Target, a GntR family transcriptional regulator: MNRSTDATPVSGSSKRTGPVIDDSKPIFRQIAEMVENDIVDGRLAEEAQVPSTNEFAAFHRINPATAAKGVNRLVDDGILYKRRGIGMFVATGARAVLLGRRREDFYEQFVRPLAREARKLGIDGGQLAEMLARERGGQEQEGNAMNQKEGAL

Starting binder, a 70-residue minibinder: MSEEERLDREFDRFMREAYEDLLRFHEEELAELRGRGFSEEEIRAARRRAYRRWMRFFRWFRRIYRRLNQ

Predicted complex (target, then binder):
Amino acid sequence: MNRSTDATPVSGSSKRTGPVIDDSKPIFRQIAEMVENDIVDGRLAEEAQVPSTNEFAAFHRINPATAAKGVNRLVDDGILYKRRGIGMFVATGARAVLLGRRREDFYEQFVRPLAREARKLGIDGGQLAEMLARERGGQEQEGNAMNQKEGAL
Amino acid sequence: MSEEERLDREFDRFMREAYEDLLRFHEEELAELRGRGFSEEEIRAARRRAYRRWMRFFRWFRRIYRRLNQ
């Protein structure tokens, strides 16, 4: 690869831009989250190749050791795997693992607080189930041109 | 000049500068290879692979850049 090759269109600007990512969070965590979200959302298929640690480091304007920390966490968790001499790939079954972890966290993040607040307000289980059903029904019928009516649907 | 055009030009400049960082990281590896006696042709091939990998992920980088600068 020759240094004269420039793959990006060049504008008249020559000044470097600042960091791409939020500096209020650990960079390696943000890298791991971006990869995980892309796997969960289907933008990174299982067995697809992902950027190398050097490419992550260059894009995030950090040293390779910092990028490696984020990526290695995903390898240790079985989300990514290395092919010797080839690169880094999304593991088969990675999406299911990530979804399983999010389902485990779902109870503590959403259900437990919901149930605690419902008890405070005197909302019993039947009333709660009705509220959830109404919310799902409303979204499934959003394609209708009619306004959602209180209590009827 | 539209905001979209401005953002795209900013991204293109950013990607070019970030590629310079990639080259710097890669040159440390290439220096090791030269010390072990690898040929200039092998060094050029390594550079071409780095460039192709960088360009392979261009769309992923653009999407992430836009999300962080929304």
């Amino acid at each position: 690869m020759n240094r004269s090759t420039d793959a990006t269109p060049v504008s008249g600007s020559s000044k470097r831009t600042g960091p791409v990512i939020d500096d209020s969070k650990p960079i390696f965590r943000q890298i791991a989250e971006m990869v995980e979200n892309d796997i969960v959302d289907g933008r990174l298929a299982e067995e697809a190749q992902v950027p190398s640690t050097n490419e992550f480091a260059a894009f995030h304007r950090i040293n390779p050791a910092t990028a490696a920390k984020g990526v290695n966490r995903l390898v240790d968790d079985g989300i990514l795997y290395k092919r010797r001499g080839i690169g880094m790939f999304v593991a088969t079954g990675a999406r299911a693992v990530l979804l399983g972890r999010r389902r485990e966290d779902f109870y503590e993040q959403f259900v437990r607080p919901l149930a605690r607040e419902a008890r405070k307000l005197g909302i019993d289980g039947g009333q709660l189930a009705e509220m959830l059903a109404r919310e799902r029904g409303g979204q499934e019928q959003e394609g209708n041109a009619m306004n959602q009516k209180e209590g009827a649907l | 000049m539209s905001e979209e055009e401005r953002l795209d030009r900013e991204f293109d400049r950013f990607m070019r500068e970030a590629y310079e960082d990639l080259l710097r990281f890669h040159e440390e590896e290439l220096a090791e290879l030269r010390g072990r006696g690898f040929s200039e042709e092998e060094i050029r091939a390594a550079r071409r692979r780095a460039y192709r990998r960088w360009m392979r992920f261009f769309r992923w980088f653009r999407r992430i850049y836009r999300r962080l600068n929304q």

The site centred on a helical stretch of the target from N54 to F59, flanked by loop residues Q49 to P51 and R61, with M34 and D38 nearby. The binder lay across it with two helices. All structures and binding effects described here were computed, and would need confirming by experiment. Each mutant was made from and compared with the reference, the best design so far, initially the starting binder.

The first mutant combined R52→E and L68→F in the binder's second helix. R52 had no steady target contact, while L68 rested against target I21. With these replacements, predicted binding fell sharply. The mutant could not be placed reliably on the target, leaving it unclear whether the charge reversal or the bulkier ring mattered more.

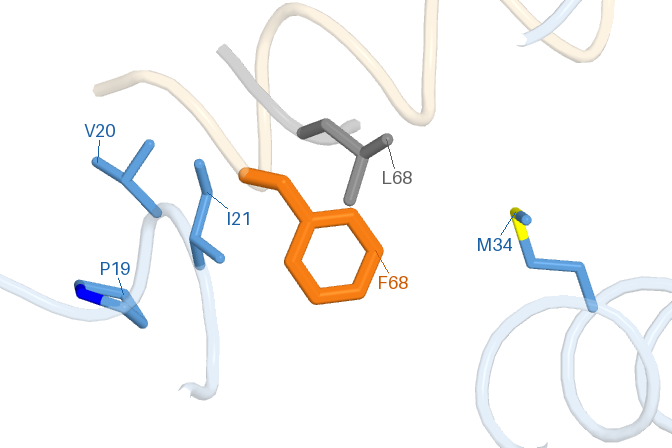
L68→F is shown near target P19, I21 and M34, with the old side chain gray, the new one orange and target residues blue. Each close-up shows one of several predicted models, with close polar atoms joined by dashes; a bond that most other predictions lack is treated as absent in the text.

E17→S shortened a first-helix glutamate that only grazed target K15, R16 and R61. Predicted affinity went down, and no dependable bound arrangement emerged. Those neighbours are all basic, so the glutamate may have supplied attraction without close contact.

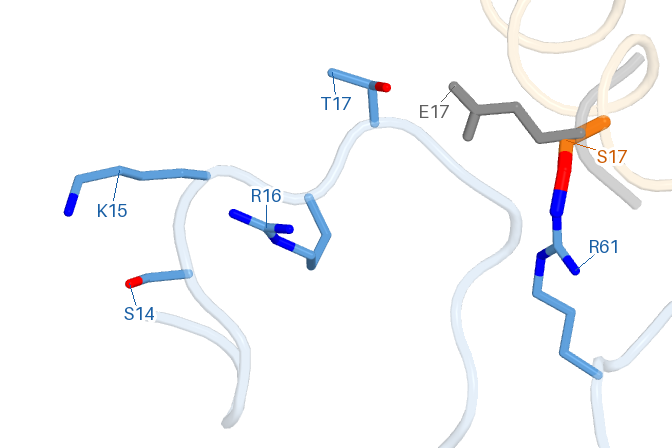
E17→S is shown with target K15, R16 and R61.

R13→E and Y19→F changed two first-helix residues without steady target partners. Swapping them in gave a weaker predicted binder whose position was uncertain. The contacts did not explain the loss.

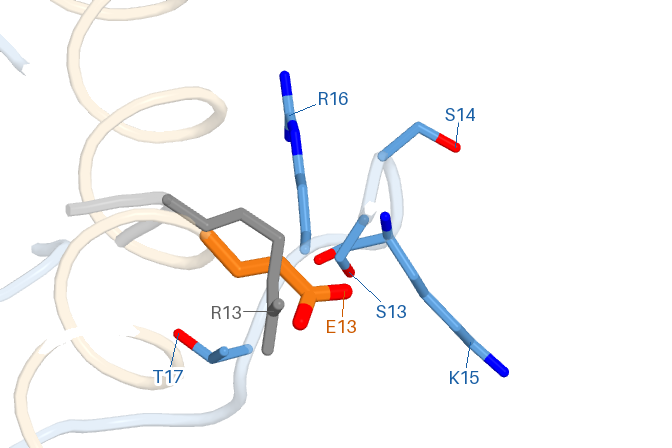
R13→E is overlaid on the reference pose near target S13 to T17.

R53→D replaced a second-helix arginine that lay against target E55 and formed a salt bridge with it. In this mutant, the modelled interaction was strongly disfavoured. Its contacts could not be assigned, but exchanging a positive partner for another acid beside E55 probably turned attraction into repulsion.

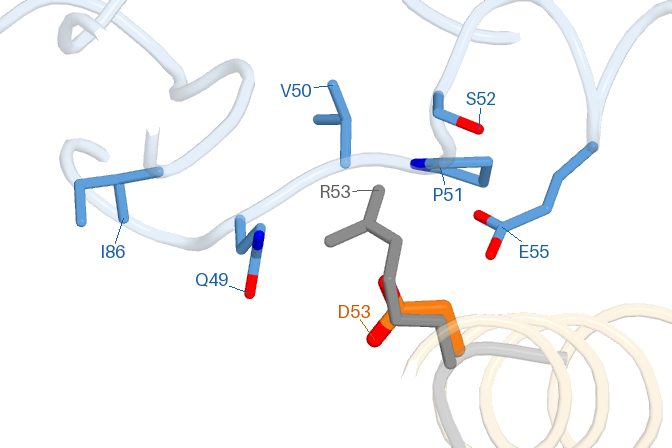
R53→D is overlaid on the reference pose beside target S52 and E55.

R9→Y came with F25→M. R9 had no regular partner, whereas the F25 ring sat against target N54, A57, A58 and P64. Making both replacements lowered predicted binding and left the pose unresolved. Flexible methionine may have covered that patch less well than a flat ring, though its effect was not isolated.

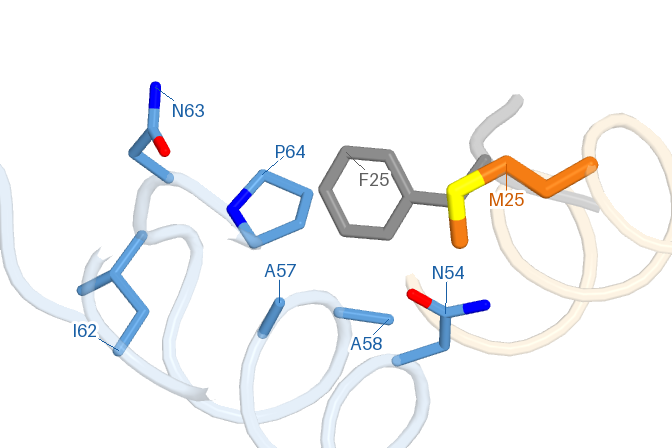
F25→M is shown among target N54, A57, A58 and P64.

A18→G and I64→V each removed a carbon. A18 had brushed target A58, F59 and R61, and I64 had leaned on target M34 and F59. Predicted affinity dropped, with no reliable placement. Glycine could have loosened the first helix, and valine could have reduced hydrophobic contact from the second.

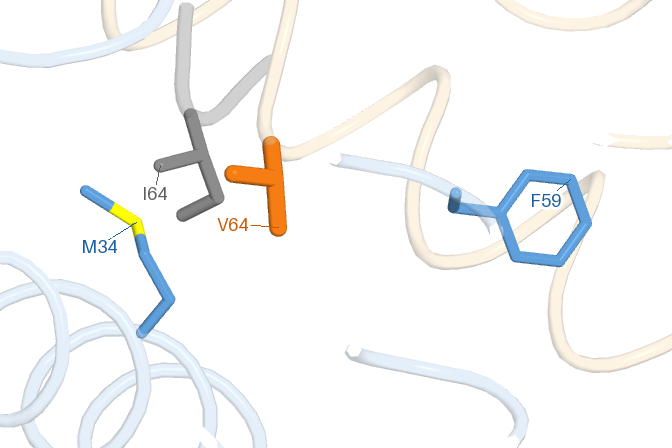
I64→V is shown with target M34 and F59.

R53→Y and R63→L replaced two arginines, salt-bridged to target E55 and D38 respectively. R63 also lay against the like-charged target R43. With both swapped in, the binder was predicted to be much weaker, and its pose was unclear. Losing the bridges plausibly outweighed any relief of repulsion near R43.

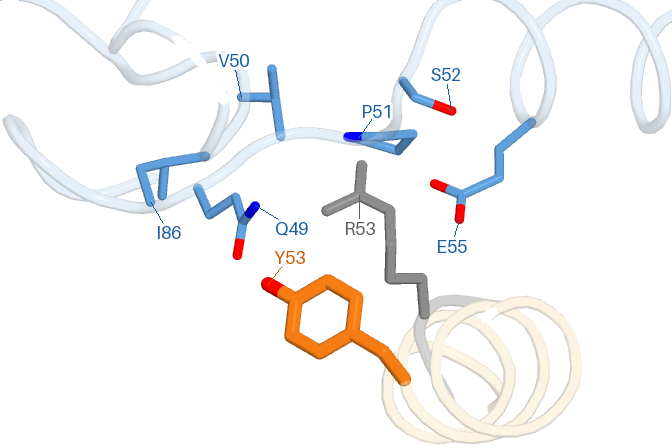
R53→Y is overlaid on the reference pose near target P51, S52 and E55.

A50→W put the largest side chain where a second-helix alanine had only skimmed target E55. The computed interaction was heavily disfavoured. No trustworthy complex emerged, but there may have been too little room for an indole at this position.

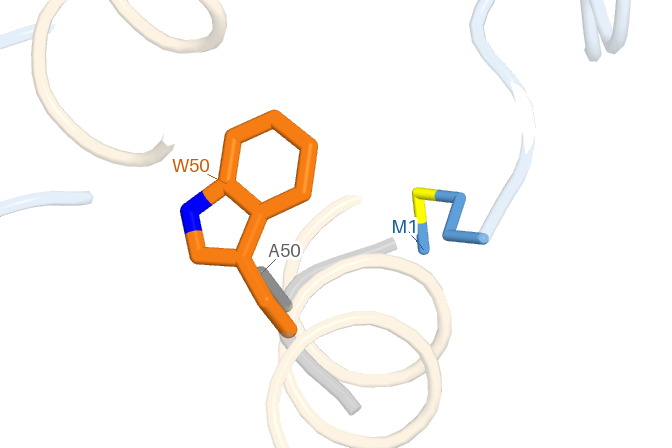
A50→W is overlaid on the reference pose with target M1.

E17→H was paired with R48→K. E17 had lightly touched target K15, R16 and R61, while R48 had no lasting contact. With these changes, predicted binding declined and the new contacts were uncertain. Like serine, histidine removed the negative charge at position 17, a possible shared cause, although the lysine could also have contributed.

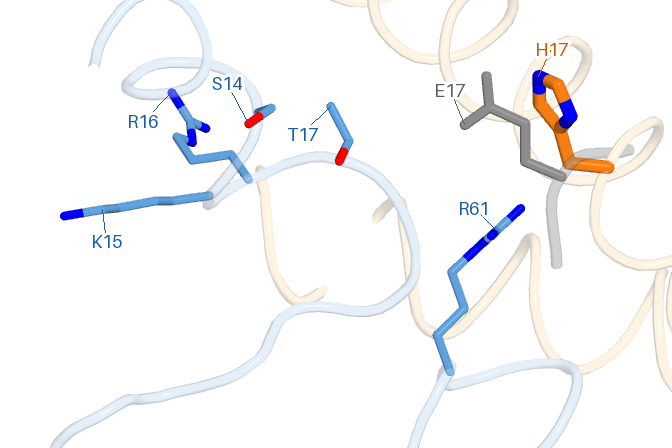
E17→H is shown beside target K15, R16 and R61.

E17→N and D21→E altered that same peripheral glutamate and an aspartate that touched target A58 and formed a salt bridge with target R61. Predicted affinity fell steeply, without a settled pose. Charge was again lost at position 17, and the longer acid at 21 may have fitted the bridge poorly.

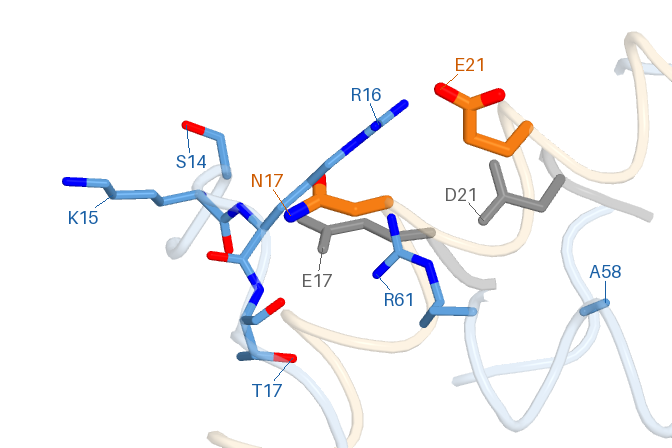
D21→E and E17→N are overlaid on the reference pose near target K15, R16, A58 and R61.

E27→L and E29→S removed two first-helix acids. Only E29 had a steady partner, hydrogen bonding to target N54. Swapping in the pair produced a far weaker predicted binder that could not be positioned with confidence. Serine was probably too short to reach N54, though the leucine's part remained unknown.

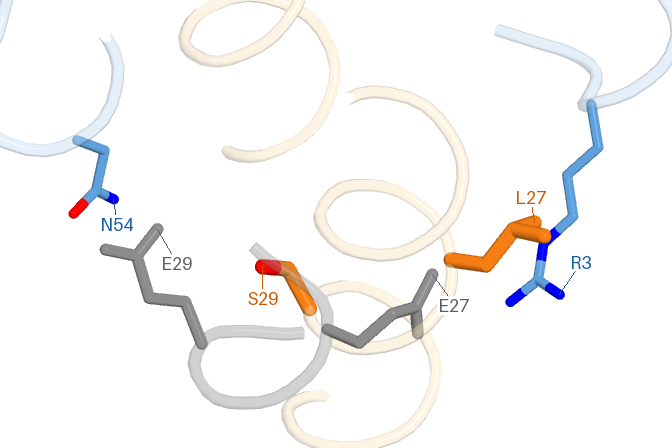
E29→S and E27→L are overlaid on the reference pose with target R3 and N54.

M15→P replaced a first-helix methionine that rested on target F59. Interaction was predicted to be strongly disfavoured, and no clear binding mode remained. Proline lacks the backbone hydrogen that a helix needs, so it likely distorted the helix besides giving up a hydrophobic contact.

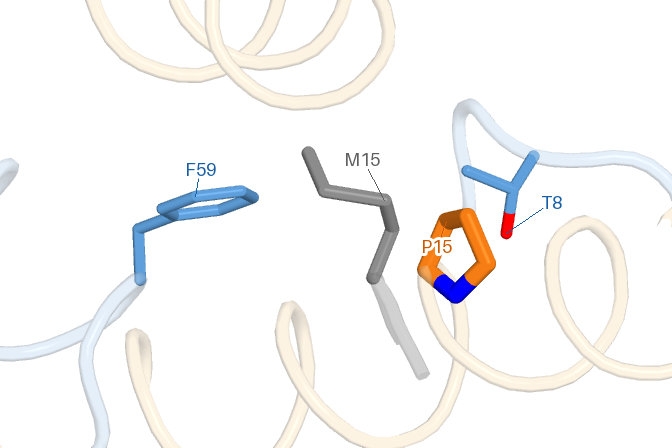
M15→P is overlaid on the reference pose with target T8 and F59.

H26→E and M55→Q changed one residue in each helix, neither in steady contact with the target. Making these replacements raised predicted binding, and the mutant became the reference. E26 hydrogen bonded to target N54, while Q55 still had no partner. Elsewhere, binder F14 gained contact with target G18, and binder I64 lost contact with target M34. An additional acceptor for the N54 amide was a plausible reason for the gain, but neither replacement was tested alone.

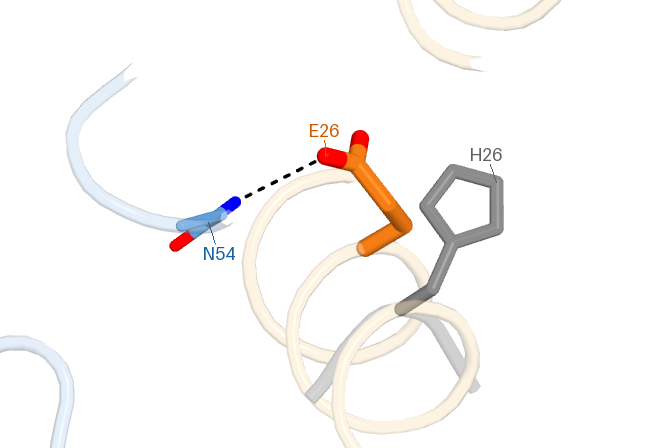
H26→E is shown beside target N54.

W60→F replaced a second-helix tryptophan that, in the new reference, hydrogen bonded to target D38 and lay against target P51 and F56. Predicted affinity went up, and the replacement was carried forward. F60 gave up the hydrogen bond, kept both nonpolar contacts and added target L44, while binder F61 gained contact with target F56. The smaller ring apparently fitted this hydrophobic patch well enough to outweigh the lost bond.

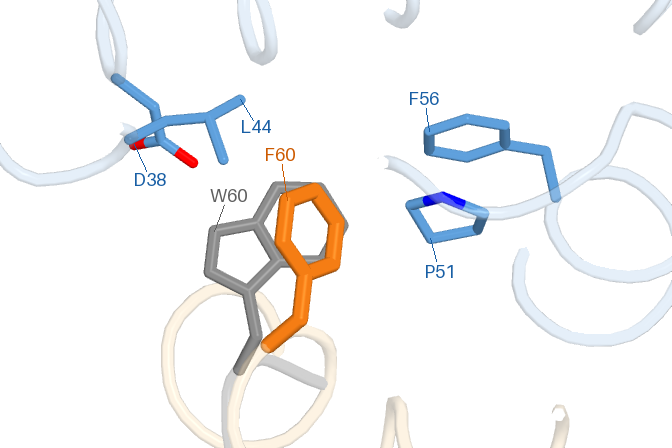
W60→F is shown among target D38, L44, P51 and F56.

F14→H and Y65→F changed an aromatic residue in each helix. Both had touched target G18, P19 and F59, and F14 also met target R61. Swapping them in gave a stronger predicted binder, which became the reference. H14 stayed against F59 and R61 and added a hydrogen bond to the F59 backbone. F65 retained only F59, and binder R63 no longer lay against target R43. Histidine may have suited this spot by combining a flat ring with a polar nitrogen, although removing the tyrosine hydroxyl could also have helped.

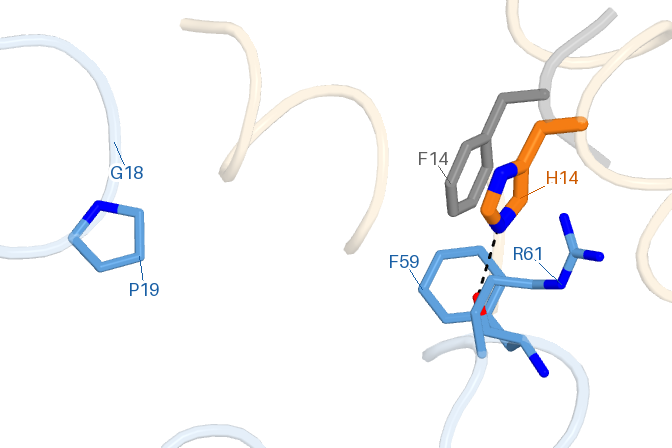
F14→H is shown with target G18, P19, F59 and R61.

F57→H and R59→P both fell in the second helix. F57 had covered target Q49, V50, P51 and E55, while binder R59 had no steady contact. The modelled interaction was greatly disfavoured, and the pose became uncertain. A more polar ring on that surface, a proline within the helix, or both could have been responsible.

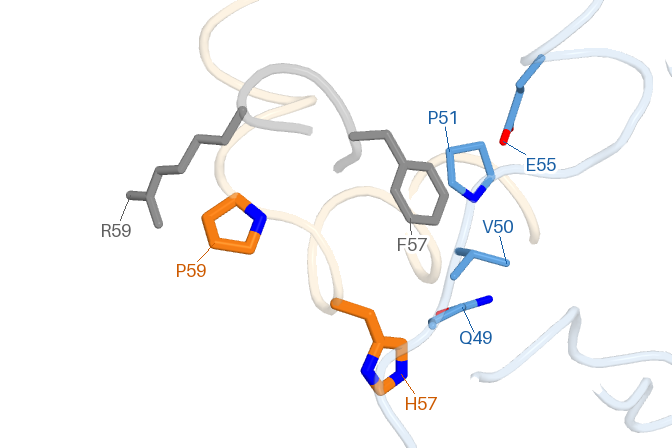
F57→H and R59→P are overlaid on the reference pose near target Q49, V50, P51 and E55.

A18→P was combined with F57→L. In this reference A18 sat against target A58, and F57 spanned target Q49 to P51 and E55. With both replacements, predicted binding dropped sharply and no convincing complex formed. Leucine offered less surface than phenylalanine, but because both F57 mutants also put a proline in a helix, neither established how much the ring itself mattered.

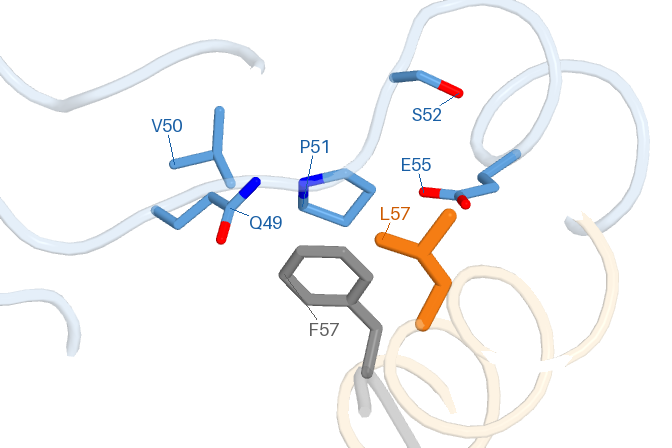
F57→L is overlaid on the reference pose beside target Q49, V50, P51 and E55.

H14→R and E29→N changed two hydrogen-bonding residues. H14 had bonded to the target F59 backbone and touched target R61, and E29 had bonded to target N54. Predicted affinity was far lower. R14 kept the backbone bond and its contact with F59 but brought a positive charge close to R61, while N29 had no steady partner. Binder W54 lost target A58 and F59, although binder R63 and I64 regained target R43 and M34 respectively. Repulsion at R61 and the missing N54 bond were both plausible causes.

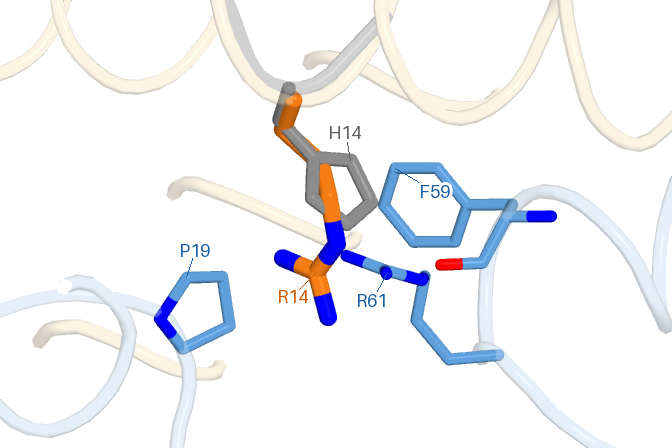
H14→R is shown near target P19, F59 and R61, with the reference overlaid on the mutant's pose.

The best design overall carried F14→H, H26→E, M55→Q, W60→F and Y65→F. It was predicted to bind far better than the starting binder, with a confidently modelled interface.

Its sequence was: MSEEERLDREFDRHMREAYEDLLRFEEEELAELRGRGFSEEEIRAARRRAYRRWQRFFRFFRRIFRRLNQ

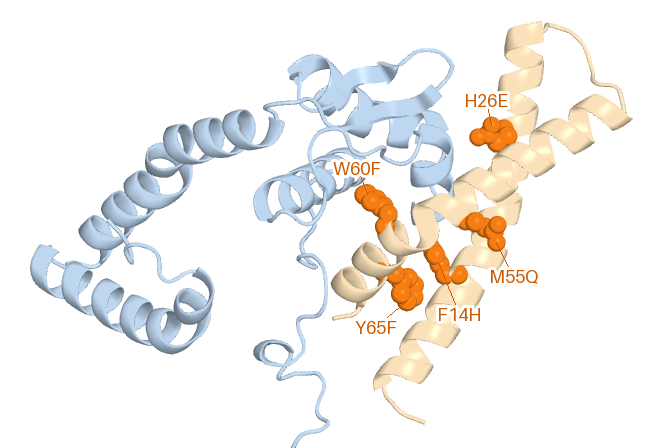
The whole final complex is shown with the target pale blue, the binder pale orange and side chains that differ from the start as orange spheres.

Taken together, the predictions favoured two unbroken helices presenting a hydrophobic face to the target's N54 to F59 stretch. Binder M15, W54, F61, I64 and F65 surrounded target F59, while binder F25 and F57 covered the patches around target A57 and P51 respectively. At binder position 60, facing target L44, P51 and F56, phenylalanine was preferred to tryptophan, the only gain traced to a single replacement.

Around that core, the predictions favoured complementary polar groups: acids at binder 17 and 21 for target R61, glutamates at 26 and 29 for target N54, arginine at 53 for target E55, and histidine at 14 for the target F59 backbone. They disfavoured proline in either helix, a bulky residue at 50, and like charges placed against target E55 or R61. Mutants that trimmed binder 25, 29, 57 or 64 were also predicted to bind less well, though each carried a second replacement, so those preferences remained tentative.